# Fitting a helical minibinder to a bleomycin resistance protein

How can a binder cover a row of aromatic side chains without stranding the charged and polar groups beside them? That was the problem posed by this site on a bacterial bleomycin resistance protein, where rings and carboxylates shared a stretch of β-sheet and its loops.

Target sequence: MERIGLGHAVPVLRVRDADAAARFYVDHLGFARDWEHRFAPELPLYLQVVRGDCTLHLSEHEGDGTPHAAVWIAVDDVHALHADLHARGVDATVDEDAPGGATLTVEDPDGNQLRFCRPA

Starting binder, 76 residues: SLEERRQRLLRKGMRDIPTWVAYLQFKGFSKKQIREFAADVANQIAEKFRRNGDELLERRFRRSFEELMEELARSR

Folding the sequences together gives this model.
Amino acid sequence: MERIGLGHAVPVLRVRDADAAARFYVDHLGFARDWEHRFAPELPLYLQVVRGDCTLHLSEHEGDGTPHAAVWIAVDDVHALHADLHARGVDATVDEDAPGGATLTVEDPDGNQLRFCRPA
Amino acid sequence: SLEERRQRLLRKGMRDIPTWVAYLQFKGFSKKQIREFAADVANQIAEKFRRNGDELLERRFRRSFEELMEELARSR
Repeated sequence: MERIGLGHAVPVLRVRDADAAARFYVDHLGFARDWEHRFAPELPLYLQVVRGDCTLHLSEHEGDGTPHAAVWIAVDDVHALHADLHARGVDATVDEDAPGGATLTVEDPDGNQLRFCRPA
Repeated sequence: SLEERRQRLLRKGMRDIPTWVAYLQFKGFSKKQIREFAADVANQIAEKFRRNGDELLERRFRRSFEELMEELARSR
């Protein structure tokens, strides 16, 4: 057994239509559509999207994710990200008074929340 | 350097495979389905390396993937 060390985590978010969700993540949040898998055309799609060191899975499979899921994502400069996302059509604001510091929250079409904050 | 960047990309491409294979096992997919899923994903990753012009990285990734899947089959 290798030494016990925890590594990179990959959140799995439930989406109703992974193609539509991927367009949101790519077009509005600047992610890249990395890989995907569907066992047959009528079966659920499972998709990986990436931006920088952030990796997310978008799953149409039943039982994945939770209602109103939230994911905290580290970003070095929340205001720079806000300007970038605003240029991509995201109408969100930075909460300067959030308990953990300035935080930008974005909701995807399925109600999943991405919460961006500078790590302490 | 180019070799350091290539090594970093190789590690990134391989990093999460054991984790989502374990996830698929947890969800009850068969060994055959897991191999199909993993092979499909690995091919997409490898093709990205080839399309970006790095055939050495592509070959190293495919080799590492085969080795990993053989190891996972033996330890399950």

All structures here were predicted, and every verdict on binding was computed from them rather than measured.

The binder's first helix initially met the target's H8, W35, Y46, H57 and D64, while its second lay along target D34 to F39. Each mutant was made from the baseline, the best design up to that point, and compared with it.

## Y23Q

For the Y23Q mutant, the predicted strength of binding shrank. On the first helix, binder Y23 had packed against target Y46 and D64 and hydrogen-bonded to D64. Glutamine only grazed Y46 and lost that bond. Although it can donate hydrogen bonds, it probably lacked the reach and flat surface that served both partners.

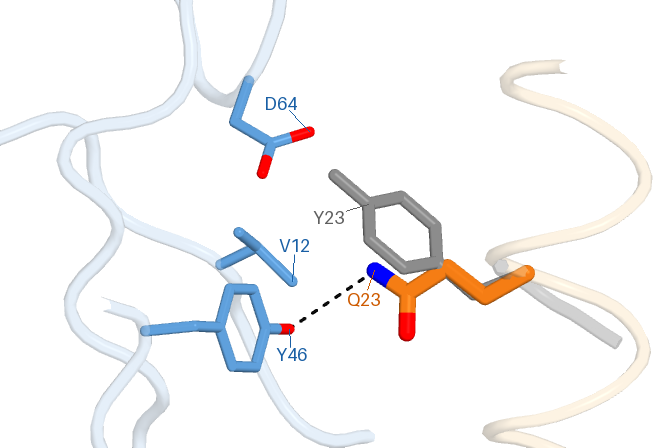
Y23Q near target V12, Y46 and D64, with the old side chain gray, the new one orange and target residues blue. Throughout, dashed lines are the polar contacts of just the one model drawn; the discussion ignores those that don't recur across predictions.

## W20F

The predicted call on W20F was enhanced binding. Binder W20, on the first helix, had rested on target W35 and H57. Phenylalanine kept W35 and traded H57 for H37, F39 and Y46, suggesting that the smaller ring nested better among the aromatics.

Binder K12 also gained a salt bridge to target D34, and binder D16 a hydrogen bond to target W35, though D16 now sat near D34's like charge. Binder Q33 and F37 gave up some packing. W20F entered the baseline.

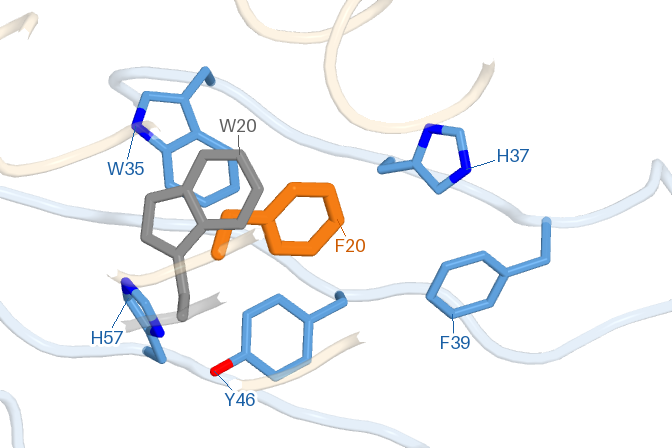
W20F among target W35, H37, F39, Y46 and H57.

## R15P

R15P was thought to leave the binder far less able to bind. Binder R15 had leaned on target H8, but the mutant could not be placed reliably on the target. Proline lacks the backbone NH needed for helical hydrogen bonding, so distortion of the first helix was a likely cause.

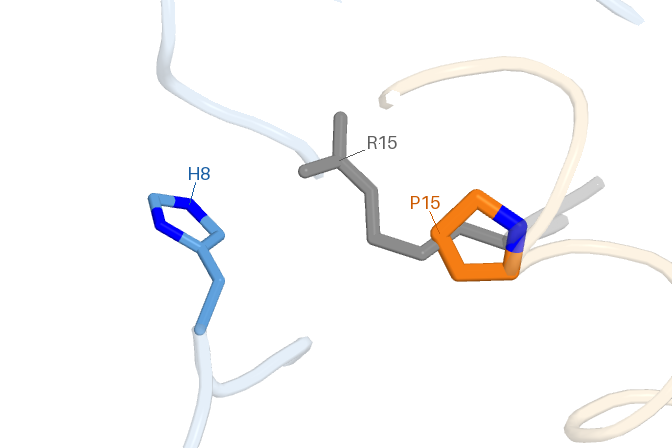
R15P beside target H8.

## D16R/Y23W

With D16R/Y23W, the modelled binder held the target much less firmly. Binder D16 had hydrogen-bonded to target W35 and Q48, while binder Y23 had engaged target Y46 and D64. No dependable complex emerged. Arginine might have seemed a natural partner for the nearby target D34, but both changes added bulk, and this mutant could not separate their effects.

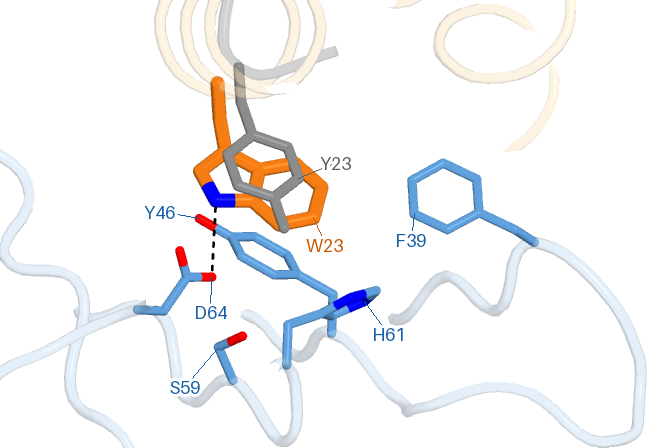
The Y23W change with target F39, Y46, S59, H61 and D64.

## Q44N

Q44N appeared to impair binding in the prediction. From the second helix, binder Q44 had lain against target W35 and hydrogen-bonded to the backbone of target E36. Asparagine hardly reached either. It carries the same amide on a chain one methylene shorter, so length probably mattered.

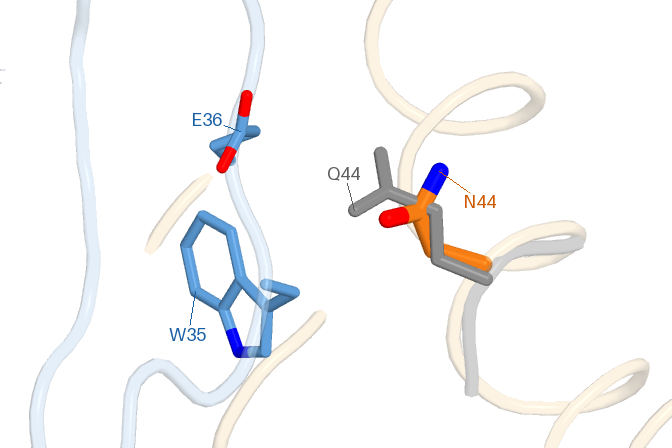
Q44N next to target W35 and E36.

## V41F

Given V41F, the mutant was expected to fall far short of the baseline in binding. Binder V41, on the second helix, had packed directly on target W35. With phenylalanine, the binding arrangement became uncertain, plausibly because a ring could not fit where valine's compact branch had sat.

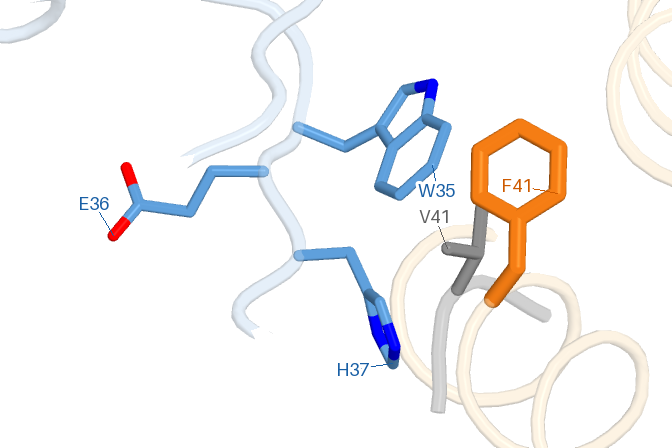
V41F with target W35, E36 and H37.

## L24F

For the L24F mutant, computed binding weakened. Both residues touched target F39 from the first helix, but their neighbors shifted. Binder F20 left target H37 and F39 for H57, and binder D16 stopped packing on target W35. New contacts with target H61 and the E62 backbone apparently did not repay that disturbance.

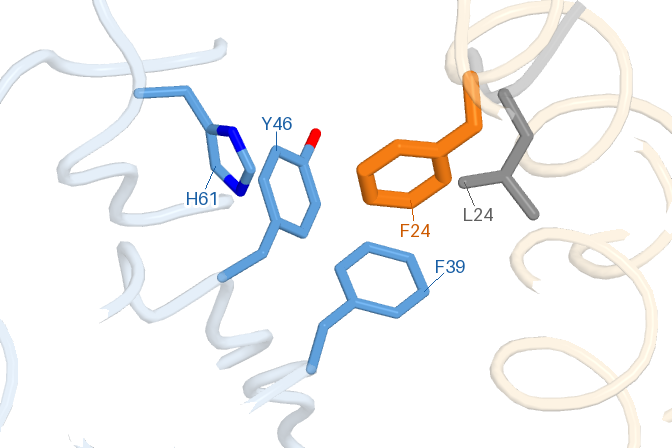
L24F near target F39, Y46 and H61.

## D16V

The prediction for D16V was sharply reduced binding, with no well-defined complex. Valine removed the negative charge that the first helix had placed near target D34, but it could not replace aspartate's hydrogen bonds to target W35 and Q48. Those bonds may have outweighed the repulsion, and valine also suits helices poorly.

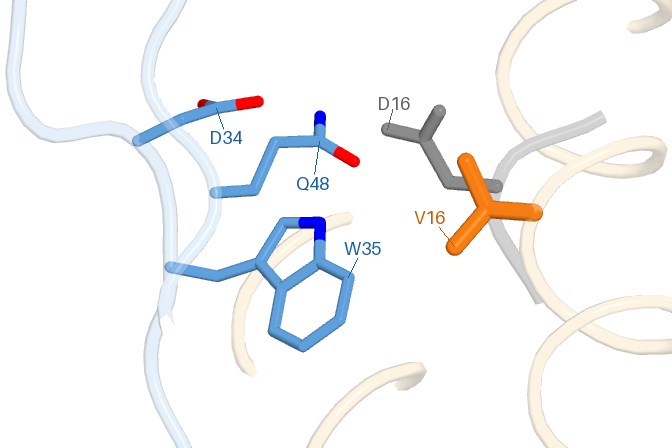
D16V beside target D34, W35 and Q48.

## F37W

F37W was predicted to leave the binder less able to bind. Binder F37, on the second helix, had packed against target H37 and F39. Tryptophan kept both and added Y46 and H61, yet binder D16 lost its packing and hydrogen bond with target W35. The larger ring may have gained local contact by unsettling the fit elsewhere.

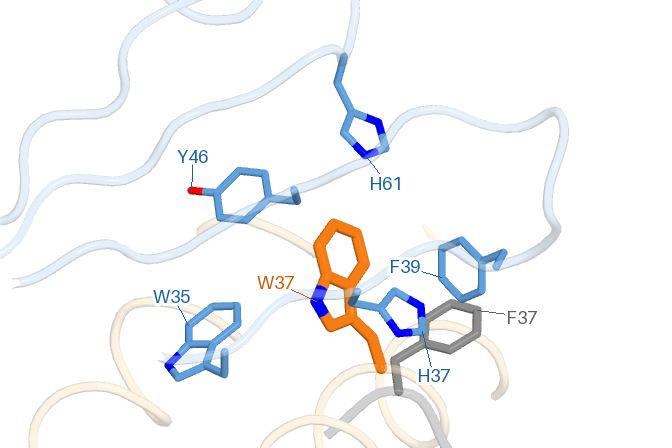
F37W among target W35, H37, F39, Y46 and H61.

## D40H

With D40H, the modelled binder held the target less firmly. Like the aspartate it replaced on the second helix, histidine packed on target H37 and hydrogen-bonded to it, so the local contacts did not explain the decline. Farther away, binder D16 lost packing on target W35, as did binder F20 on target F39.

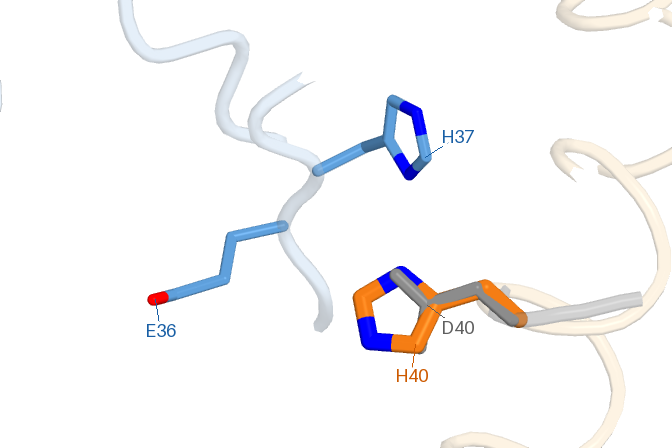
D40H near target E36 and H37.

## D16H

D16H appeared to impair predicted binding severely. Histidine packed against target V10, Q48 and T55 and hydrogen-bonded to T55, giving up aspartate's bonds to W35 and Q48. Binder K12 also lost its salt bridge to target D34, and binder R15 left target H8. As with valine, removing the charge seemed a poor trade for the original polar network.

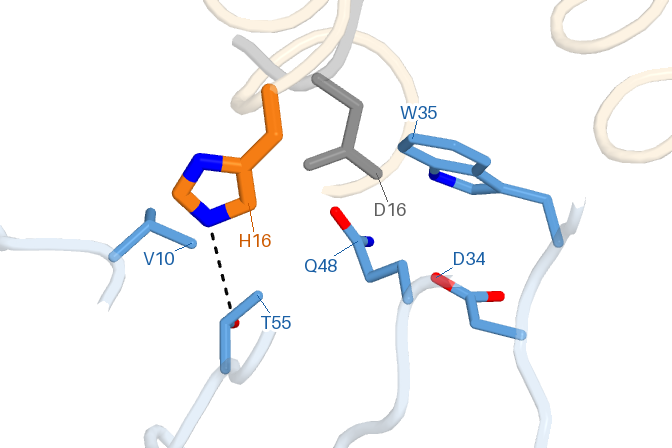
D16H with target V10, D34, W35, Q48 and T55.

## F29L

Given F29L, the mutant was expected to surpass the baseline in binding. In the loop between the binder's helices, leucine packed on target F39 just as phenylalanine had. The contacts offered no clear reason for the gain, since binder D16 loosened its contact with target W35 and binder F20 left F39. Leucine may simply have fitted the turn better. F29L joined W20F in the baseline.

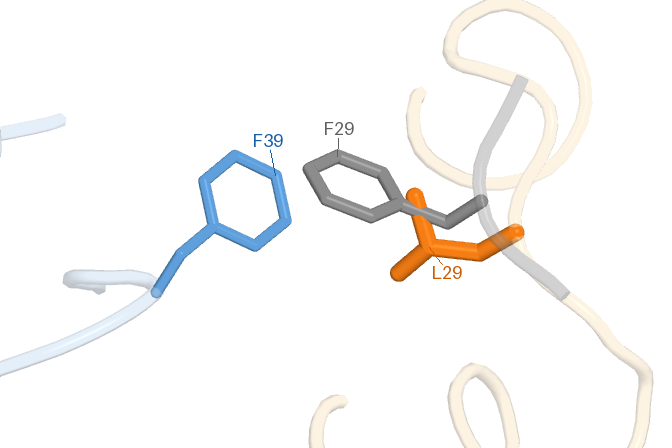
F29L against target F39.

## Y23W/F26S

For the Y23W/F26S mutant, the predicted strength of binding grew. Binder W23 retained tyrosine's packing on target Y46 and a hydrogen bond to target D64, now presumably through its indole NH, and spread onto target H37, F39 and H61. Binder position 26, also on the first helix, had no lasting target contact as either residue.

The broader ring was a plausible explanation, but neither change was tested alone. The result also cast suspicion on D16R in the earlier pair, although the baseline had since changed. Both Y23W and F26S were carried forward.

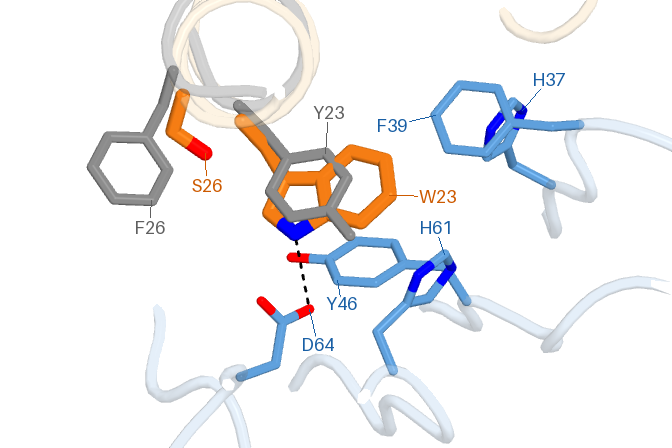
Y23W/F26S with target H37, F39, Y46, H61 and D64.

## D16E/K48L

The predicted call on D16E/K48L was greatly reduced binding, and no trustworthy placement was found. In the baseline, binder D16 hydrogen-bonded to target W35 and Q48, while binder K48 held target D34 by a salt bridge and a backbone hydrogen bond. Glutamate lengthened an acid already close to D34, and leucine removed a compensating positive charge. Either or both could have been responsible.

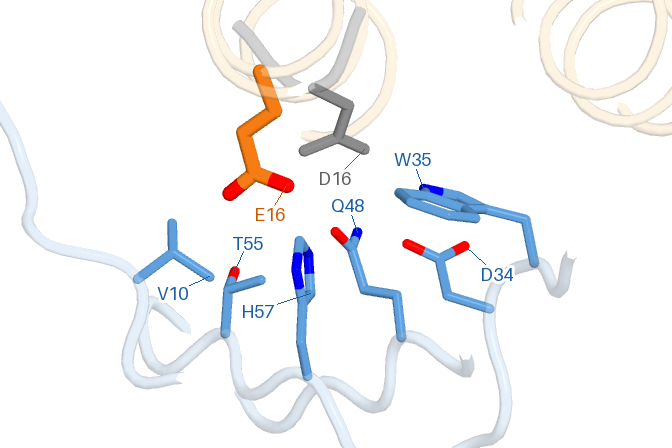
D16E, laid onto the earlier design's pose, near target V10, D34, W35, Q48, T55 and H57.

## K48N

K48N was thought to leave the binder less able to bind. From the second helix, asparagine still hydrogen-bonded to target D34 and its backbone, but could not form a salt bridge. Binder K12 also abandoned its own salt bridge to D34 for a hydrogen bond to target T55. Neutral bonds seemed an incomplete substitute for lysine's charge.

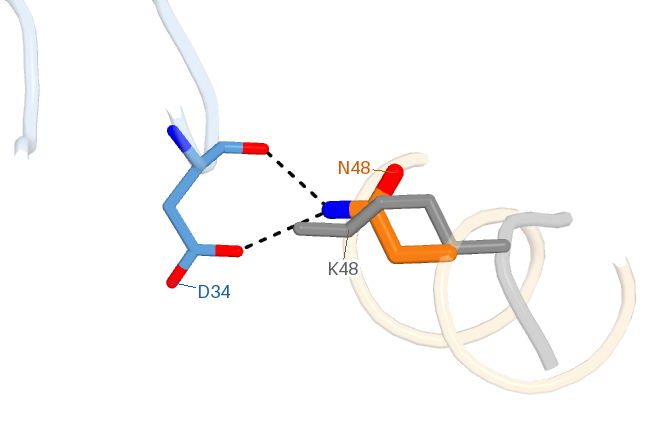
K48N beside target D34.

## R15Q

With R15Q, the modelled binder held the target about as firmly. Binder R15 by now only brushed target H8, and glutamine made no persistent contact. Binder K12 switched from target D34 to T55, and binder K48 lost its bond to the D34 backbone, without evident cost. This tolerance supported a backbone explanation for proline's effect. The baseline kept R15.

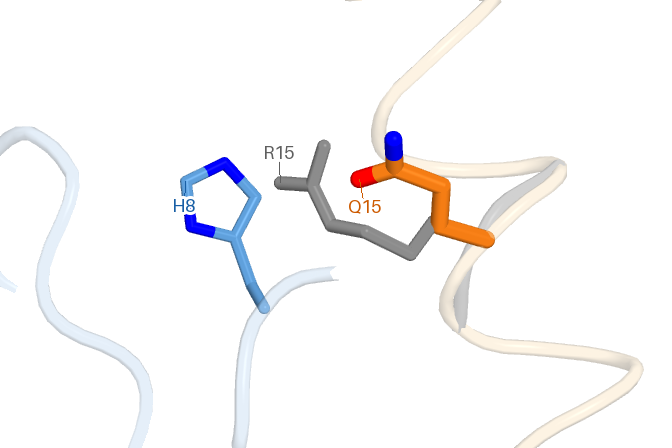
R15Q near target H8.

## W23V

W23V appeared to impair binding heavily in the model. Valine retained only the packing on target Y46, losing H37, F39, H61 and the hydrogen bond to D64. Binder K27 picked up target H61, and binder D40 engaged target H37, but these did not compensate. Together with Y23Q, this pointed to a need for a large ring bearing a hydrogen-bond donor.

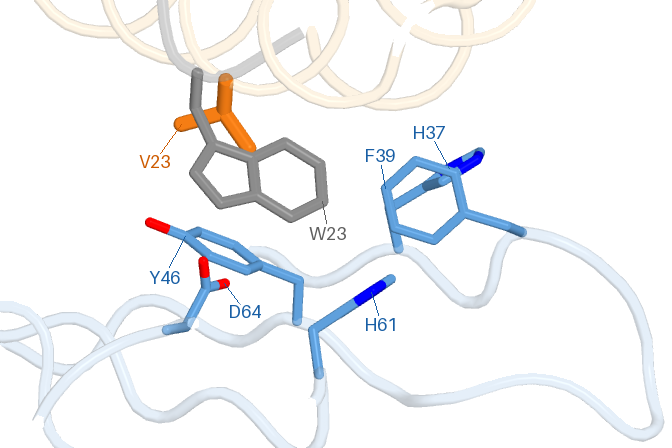
W23V among target H37, F39, Y46, H61 and D64.

## L24Q

Given L24Q, the mutant was expected to fall far below the baseline in binding. Binder L24 had packed on target F39, whereas glutamine found no stable partner, and neighboring W23 lost contact with target H37. With phenylalanine also disfavored, this position seemed to need both leucine's nonpolar surface and its moderate size.

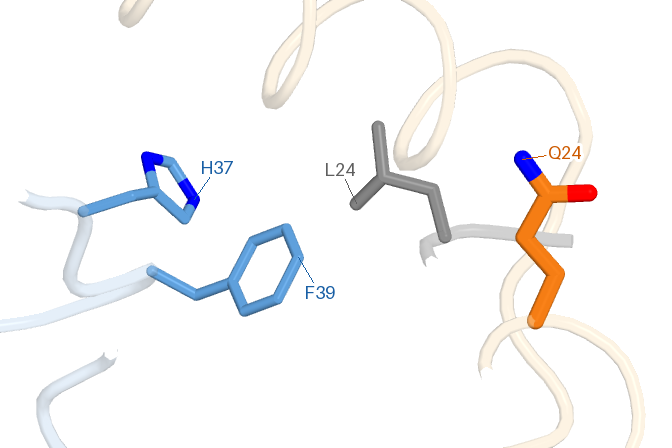
L24Q beside target H37 and F39.

## The resulting binder

The best design carried W20F/Y23W/F26S/F29L. Its interface was modelled with confidence, and its predicted binding was far better than that of the starting design.

Final sequence: SLEERRQRLLRKGMRDIPTFVAWLQSKGLSKKQIREFAADVANQIAEKFRRNGDELLERRFRRSFEELMEELARSR

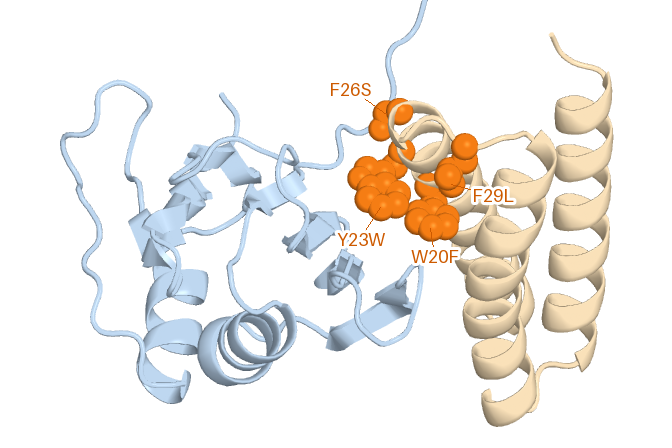
The whole final complex, with the target pale blue, the binder pale orange and side chains differing from the start as orange spheres.

## What this target wants from a binder

The predictions favored closely fitted rings over the target's aromatic patch. Binder F20 covered target W35, H37 and Y46, while binder W23, introduced alongside S26, spanned target H37, F39, Y46 and H61 and bonded to D64. Around target F39, they preferred leucine at binder positions 24 and 29 and phenylalanine at 37. Target W35 was met by compact binder V41, with I45 beside it.

At the polar edges, the models favored a lysine at binder position 48 for target D34, and a glutamine at 44 long enough to reach the target E36 backbone. Binder K12 and K27 formed further salt bridges to target D34 and D64, respectively. Aspartate was preferred at binder position 40, and also at 16 despite the like charge nearby: every mutant that replaced D16 was predicted to bind far worse.

The predictions argued against larger rings at binder positions 24, 37 and 41, smaller nonaromatic residues at 23, a polar residue at 24, and proline at 15 within the first helix. Added contacts did not reliably improve predicted binding, so each new side chain had to be judged by what its neighbors kept as well.